The target is a bacterial acyl-coenzyme A thioesterase, THEM4: MTKNPPNKENDAVNSNAQSTNPLAASECFVCGPDNPNGLKLSFQLEGEYCTAAFTPDKFHCGYSGITHGGIIFSALDDVMANWLFLQGEPAVTAKCNLRYKAPLPTGVPTQLKSWCLKRKGRLAMMASEIRRQDTLEVIAECDATFMLSP

The starting design is a helical minibinder of 71 residues: SQMERDLRELAAEMRELIAEFKAATDEERAERIAELQNDPGSSFFPMAGWLKPLNKEEQIAYMEEILDDLQ

The two are predicted to dock like this:
Amino acid sequence: MTKNPPNKENDAVNSNAQSTNPLAASECFVCGPDNPNGLKLSFQLEGEYCTAAFTPDKFHCGYSGITHGGIIFSALDDVMANWLFLQGEPAVTAKCNLRYKAPLPTGVPTQLKSWCLKRKGRLAMMASEIRRQDTLEVIAECDATFMLSP
Amino acid sequence: SQMERDLRELAAEMRELIAEFKAATDEERAERIAELQNDPGSSFFPMAGWLKPLNKEEQIAYMEEILDDLQ
């Protein structure tokens, strides 16, 4: 089902229009508008990048006050997937390499960014990063091979 | 590089899966797809759902296209 980027979710009006797409991401933990426990991140294409703002809340922690690495990874993966998805090319991750570089306190605003390293047929090699907006420090990086749908 | 090593490993795994599918019955392929869907440690866990509605020739053609792109 086509991933519907959550637009204006903070306007408190939810849409049910996406339910018929078999590749639907409506309940995706990261960007799904219909997942009540999800992050509801809004991804957009900006030039050659896909981006989103993400501020982890206190319940996204692993150790007290520090964002769980799994939450960070889910965001890094989804910003890469959305780079492809927003261009009409659904894809799944085959392999990824993740590097955590610094702790991320909960409550600190971040920017997610992804870009394509190389594209060949049904393969896309993607990279992503998450940075604190205040210091611009890189929290984590990922690179991954994506396989596009048939 | 690590990316190049990853691609070589994926290609080797894909060659094996293609050979298996070419030799398999419909029941064996369906069972293998279900096995992949339940094995998040497999590189091909995420694509297994896409194979399920395809017939044998379509499954092999898709996987061969991926293999060609990996090389």
């Amino acid at each position: 089902m086509t991933k519907n980027p959550p637009n204006k979710e903070n306007d408190a009006v939810n849409s049910n229009a996406q339910s018929t797409n078999p590749l639907a991401a409506s309940e995706c933990f990261v960007c799904g508008p219909d997942n009540p426990n999800g992050l509801k991140l809004s991804f957009q294409l900006e030039g050659e990048y896909c981006t989103a703002a993400f501020t982890p809340d206190k319940f996204h922690c692993g150790y007290s006050g520090i964002t769980h690495g799994g939450i960070i990874f889910s965001a890094l993966d989804d910003v890469m997937a959305n780079w492809l998805f927003l261009q009409g090319e659904p894809a799944v991750t085959a392999k990824c390499n993740l590097r955590y570089k610094a702790p991320l306190p909960t409550g600190v605003p971040t920017q997610l960014k992804s870009w394509c390293l190389k594209r060949k047929g049904r393969l896309a090699m993607m990279a992503s990063e998450i940075r604190r907006q205040d210091t611009l420090e890189v929290i984590a990086e990922c690179d991954a091979t994506f396989m596009l749908s048939p | 590089s690590q990316m190049e090593r990853d691609l070589r490993e994926l290609a080797a795994e894909m060659r094996e899966l293609i050979a298996e599918f070419k030799a398999a019955t419909d029941e064996e392929r369906a069972e293998r797809i279900a096995e992949l869907q339940n094995d998040p440690g497999s590189s091909f866990f995420p694509m297994a759902g896409w194979l399920k509605p395809l017939n044998k020739e379509e499954q092999i053609a898709y996987m061969e296209e991926i293999l060609d792109d990996l090389q």

The site is a set of target strands and their adjoining loops. It mixes nonpolar side chains (Val92, Leu123, Met125, Met147, Pro150) with charged and polar ones (Lys95, Asn97, Lys120, Arg122, Asp143), and the binder meets it mainly with helices 1, 3 and 4. Residues numbered 90 and above are the target's, and lower numbers are the binder's unless stated otherwise.

Every structure here is computed, and every verdict on binding is a prediction drawn from a modelled interface, with nothing measured. Each round makes one or more swaps in the parent, the best design so far, and is judged against it.

The first round makes W50F, in helix 3, and ranks about the same. Trp50 lies against Pro90 to Val92 and Met147 to Pro150. The smaller phenylalanine gives up Pro90 and Met147 but holds the rest, so a single nonpolar ring seems sufficient. The parent keeps tryptophan.

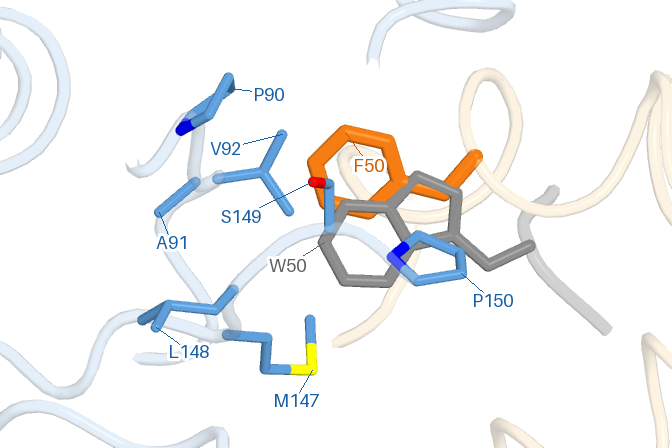
W50F beside target Pro90 to Val92 and Met147 to Pro150, with the old side chain gray, the new one orange and the target blue. In every panel, a dashed line is a polar contact in that particular model; the text follows the consensus of the predictions, so the two can differ.

L7Y, D68L and D69N together rank worse. Tyr7 packs against Met125 and Thr145, but nearby Leu10 loses Ala94, Lys95 and Thr145. Asn69 keeps the hydrogen bond to the Arg122 backbone while losing Gly121, and Leu68, like the aspartate, only grazes Lys120. The tyrosine may displace Leu10, though no swap is isolated.

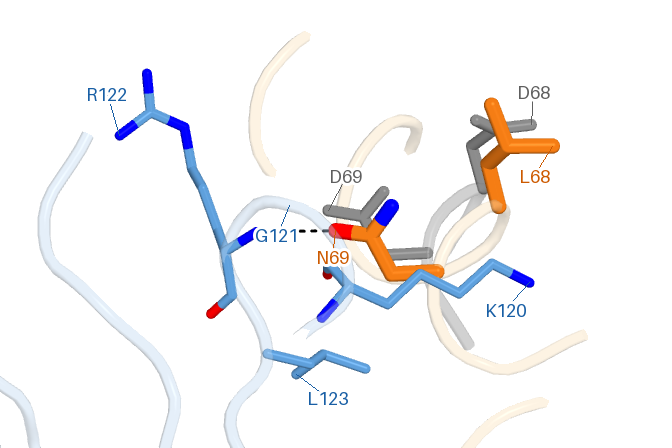
D69N and D68L with target Lys120 to Leu123.

With D6H, in helix 1, the modelled interface deteriorates sharply. Asp6 rests on Lys95 and hydrogen-bonds to Asn97, whereas the variant cannot be placed reliably. A bulkier ring probably fails to reproduce that short polar link.

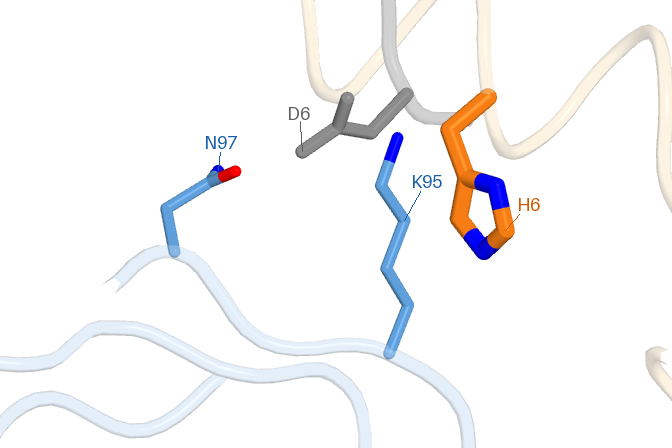
D6H with target Lys95 and Asn97.

The combination L7I, P46L and Y62G ranks far worse, leaving no trustworthy complex. In the parent, Leu7 brushes Thr145, Pro46 sits on Val92 and Thr93, and Tyr62 packs against Arg122 and Pro150 while hydrogen-bonding to the Leu148 backbone. Removing that tyrosine is a plausible cause, but leucine could also crowd position 46.

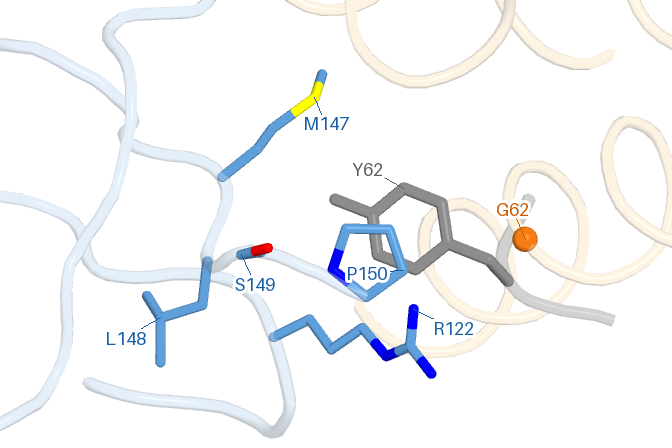
Y62G with target Arg122 and Met147 to Pro150.

For E65L, in helix 4, the predicted effect is strongly negative. Glu65 lies along Arg122 and forms a salt bridge with it. Leucine offers no charge, and the binding mode becomes uncertain, which suggests that the ion pair helps anchor this helix.

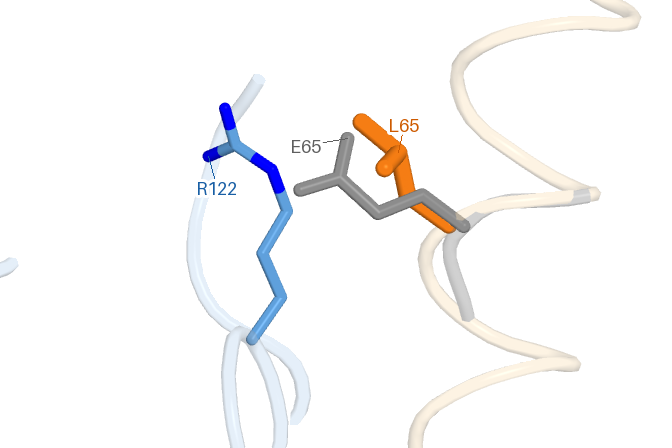
E65L laid onto the parent's pose, with target Arg122.

The next round combines L7T, L70I and Q71K, and it ranks worse. Ile70 still packs on Leu123, while Thr7 and Lys71 remain marginal. Elsewhere Ser43 gains a hydrogen bond to Lys95, but Leu10 loses Thr145 and Phe44 loses Met147. That lost packing may outweigh the new bond.

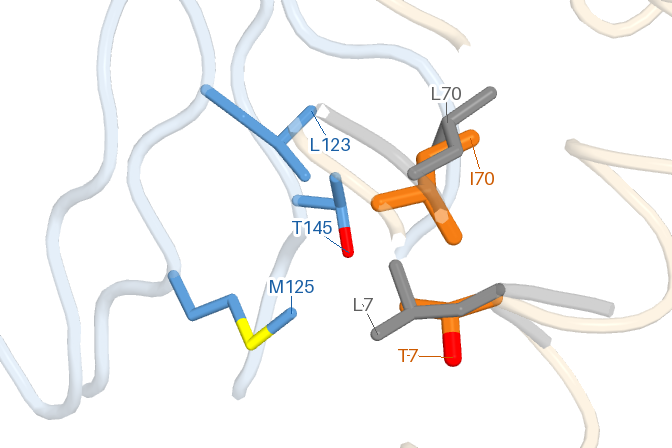
L70I and L7T with target Leu123, Met125 and Thr145.

Under L10Y the modelled interface deteriorates. Tyr10 keeps leucine's contacts with Ala94 and Lys95 and trades Thr145 for Met147. However, Phe44 comes off Met147, Asp6 stops packing on Lys95, and the salt bridge from Glu9 to Lys95 breaks. The larger ring appears to disturb its neighbours.

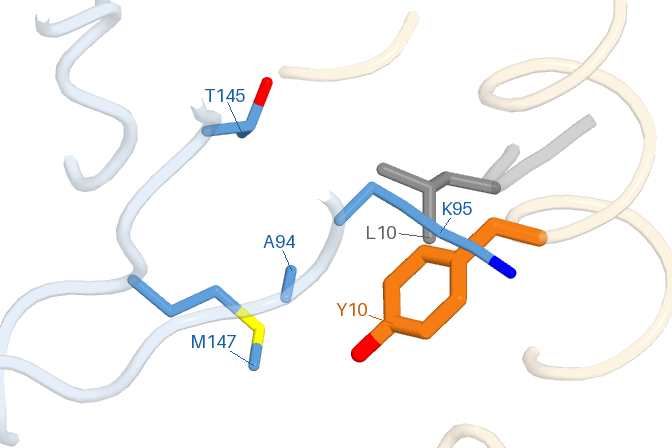
L10Y with target Ala94, Lys95, Thr145 and Met147.

Q2S leaves the ranking essentially unchanged, and the parent stays. Glutamine and serine both just skim Asn97 from the start of helix 1, so there is little to gain or lose.

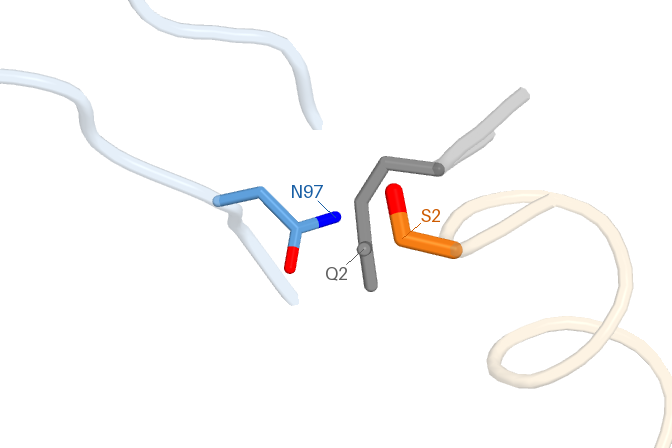
Q2S with target Asn97.

S43I, I66W and D68W rank far worse, with no dependable placement. Ser43, in a loop, lightly touches Thr93 to Lys95 and Met147. Ile66 is packed among Arg122, Leu123 and Met147, and Asp68 is peripheral. All three swaps add bulk, so crowding is likely, though its location is unresolved.

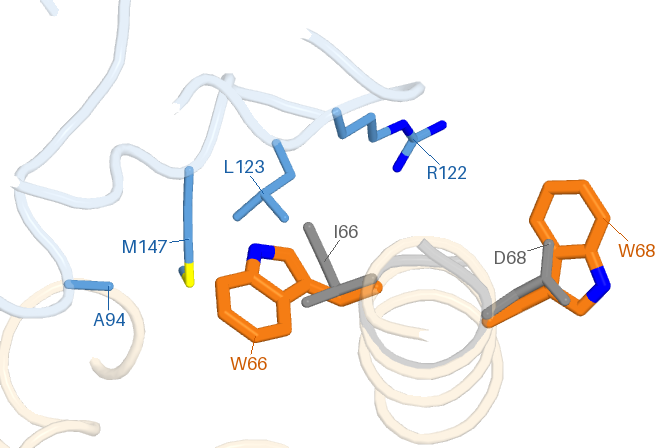
I66W and D68W with target Ala94, Arg122, Leu123 and Met147.

S43F alone has a strongly negative predicted effect. The model no longer settles on an arrangement, and the narrow gap between serine and the target strands may not take a ring easily. Light contact need not mean spare room.

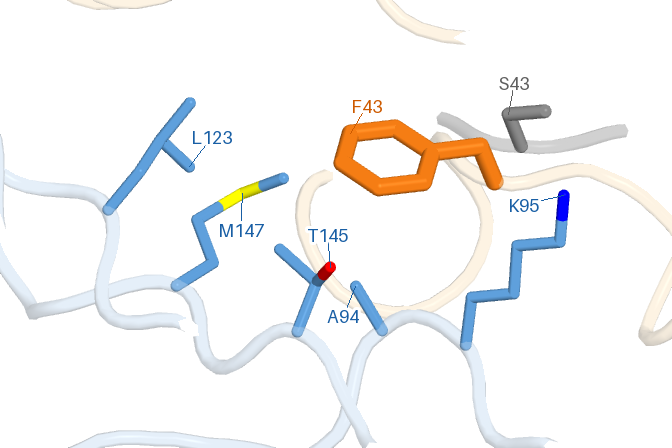
S43F with target Ala94, Lys95, Leu123, Thr145 and Met147.

W50H ranks far worse and yields no convincing complex. Phenylalanine is tolerated on this same patch around Val92 and Pro150, so the trouble is presumably histidine's smaller, more polar ring, which covers a nonpolar surface poorly.

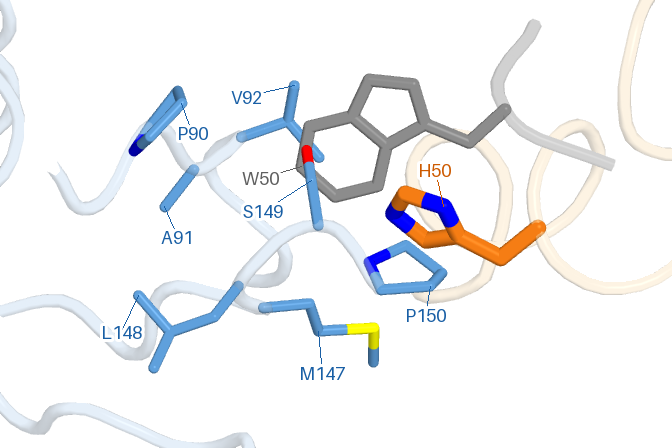
W50H with target Pro90 to Val92 and Met147 to Pro150.

The modelled interface deteriorates badly with Y62L, and the binder's position is left in doubt. Leucine has neither a flat ring to lay against Arg122 and Pro150 nor a hydroxyl for the Leu148 backbone. Either loss could matter.

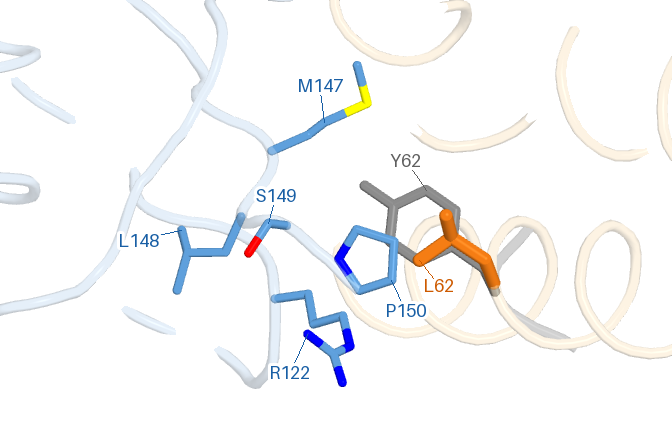
Y62L laid onto the parent's pose, with target Arg122 and Met147 to Pro150.

Y62F, I66Q and D68A together rank far worse, again without a reliable structure. Phenylalanine keeps the ring but drops the hydroxyl, while glutamine brings an amide to where Ile66 meets Leu123 and Met147. This round therefore cannot establish the hydroxyl's worth.

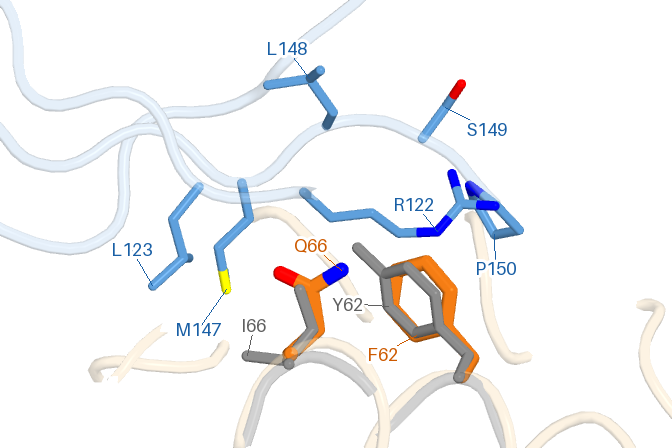
I66Q and Y62F laid onto the parent's pose, with target Arg122, Leu123 and Met147 to Pro150.

For L10M, Y62R and D69S, the predicted effect is strongly negative, and no docking is credible. Methionine alters Leu10's fit on the strands, arginine puts like charge beside Arg122, and serine shortens Asp69's reach toward the Arg122 backbone. Any of these may contribute.

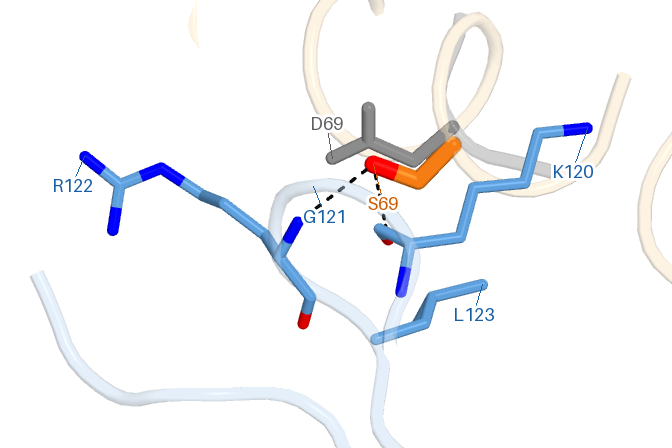
D69S with target Lys120 to Leu123.

D6A, L54I and E65L rank far worse, with the complex unresolved. Alanine cannot hydrogen-bond to Asn97, and Leu54 has only a glancing contact with Pro150 to lose. E65L does comparable damage alone, so little is learned about its companions.

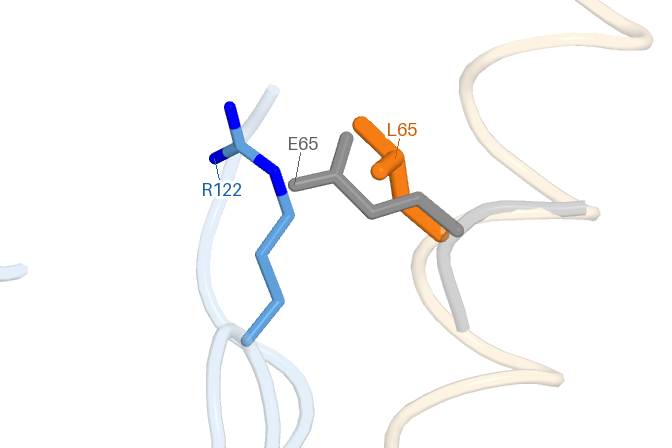
E65L laid onto the parent's pose, with target Arg122.

S43Y ranks worse. Tyr43 packs on Lys95 where serine only brushes it, and Asp6 gains a salt bridge to that lysine. But Glu9 loses its own bridge, and Leu10 leaves Ala94 and Lys95. The ring seems to compete with helix 1 for space. The contacts do not explain why phenylalanine fares worse still.

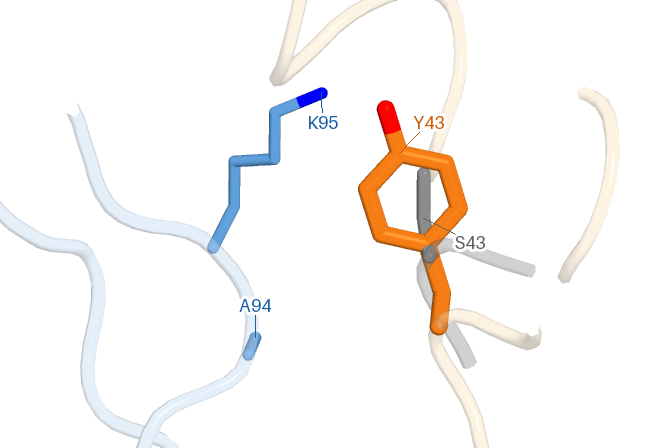
S43Y with target Ala94 and Lys95.

With P46G, in helix 3, the modelled interface improves greatly, and this design becomes the parent. Proline packs on Val92 and Thr93, whereas glycine scarcely touches Val92, so direct contacts do not account for the gain. Removing the rigid ring may let the helix settle more comfortably against the strand.

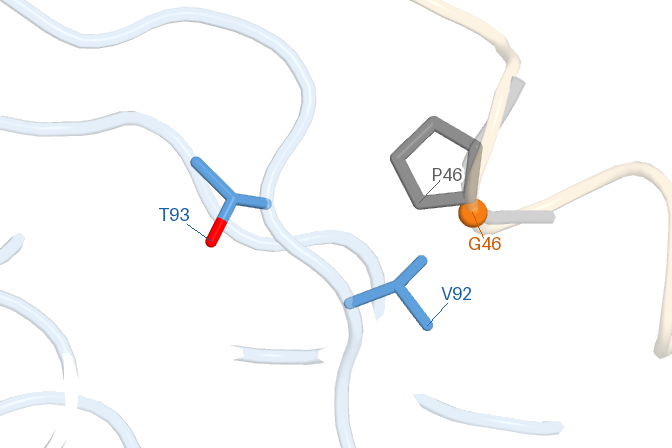
P46G with target Val92 and Thr93.

Added to this parent, D6V, M47D and D68E rank far worse and give no secure placement. Valine forfeits Asp6's hydrogen bond to Asn97, and aspartate puts a charge where Met47 packs on Met147. Both are plausible costs, while position 68 starts with little contact.

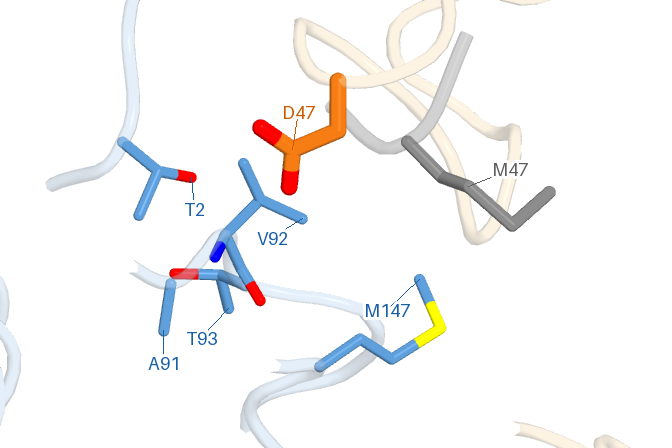
M47D laid onto the parent's pose, with target Thr2, Ala91 to Thr93 and Met147.

D6N, L7N and W50F have a positive predicted effect, and all three are carried forward. Asn6 keeps the Lys95 packing and Asn97 hydrogen bond while removing a negative charge close to Asp143. Asn7 hydrogen-bonds to Thr145, which leucine only grazes, and Phe50 exchanges Pro90 for Leu148. Met3 also gains Ala144, and Glu13 forms a salt bridge with Lys95. Since W50F is neutral in the starting design, the asparagines are the likelier source, but neither is tested alone.

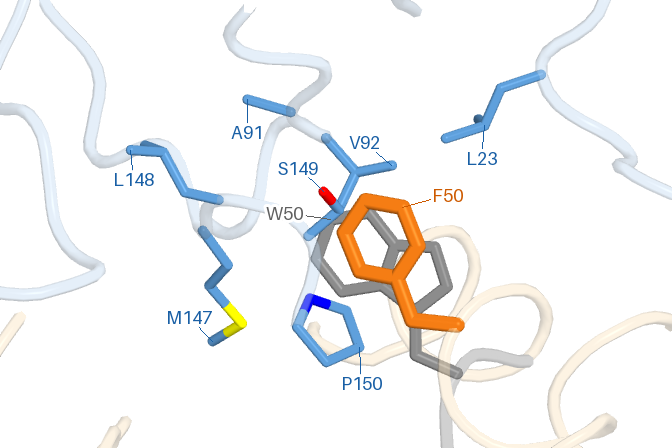
W50F with target Leu23, Ala91, Val92 and Met147 to Pro150.

This design, carrying D6N, L7N, P46G and W50F, is the best overall. It ranks far better than the start, and its interface is predicted with confidence.

Its sequence is: SQMERNNRELAAEMRELIAEFKAATDEERAERIAELQNDPGSSFFGMAGFLKPLNKEEQIAYMEEILDDLQ

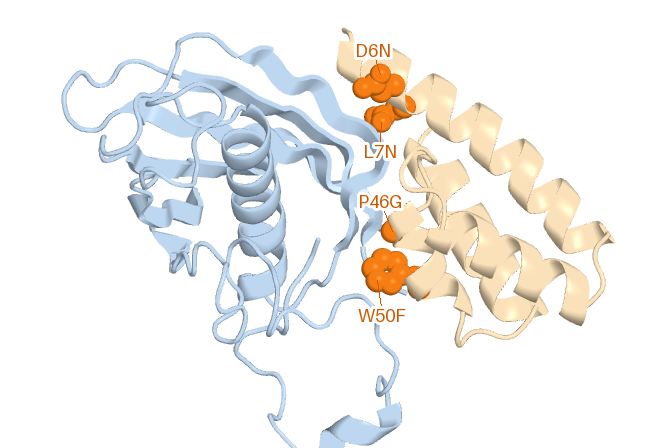
The final complex, with the target pale blue, the binder pale orange and the side chains that differ from the start as orange spheres.

For this target, the predictions favor a nonpolar centre with well-matched polar edges. In the centre, that means phenylalanine or tryptophan at position 50, with Phe44, Met47 and Ile66 covering Met147. On helix 1, they favor Leu10 against the strands, compact hydrogen-bonding side chains at 6 and probably 7, and glutamates facing Lys95. On helix 4, they favor Tyr62 reaching the Leu148 backbone and Glu65 paired with Arg122, alongside the retained Asp69 and Leu70. Positions 43 and 46 do best small, as serine and glycine. The changes to avoid are aromatic bulk at 10 or 43, histidine at 6 or 50, and leucine in place of Tyr62 or Glu65.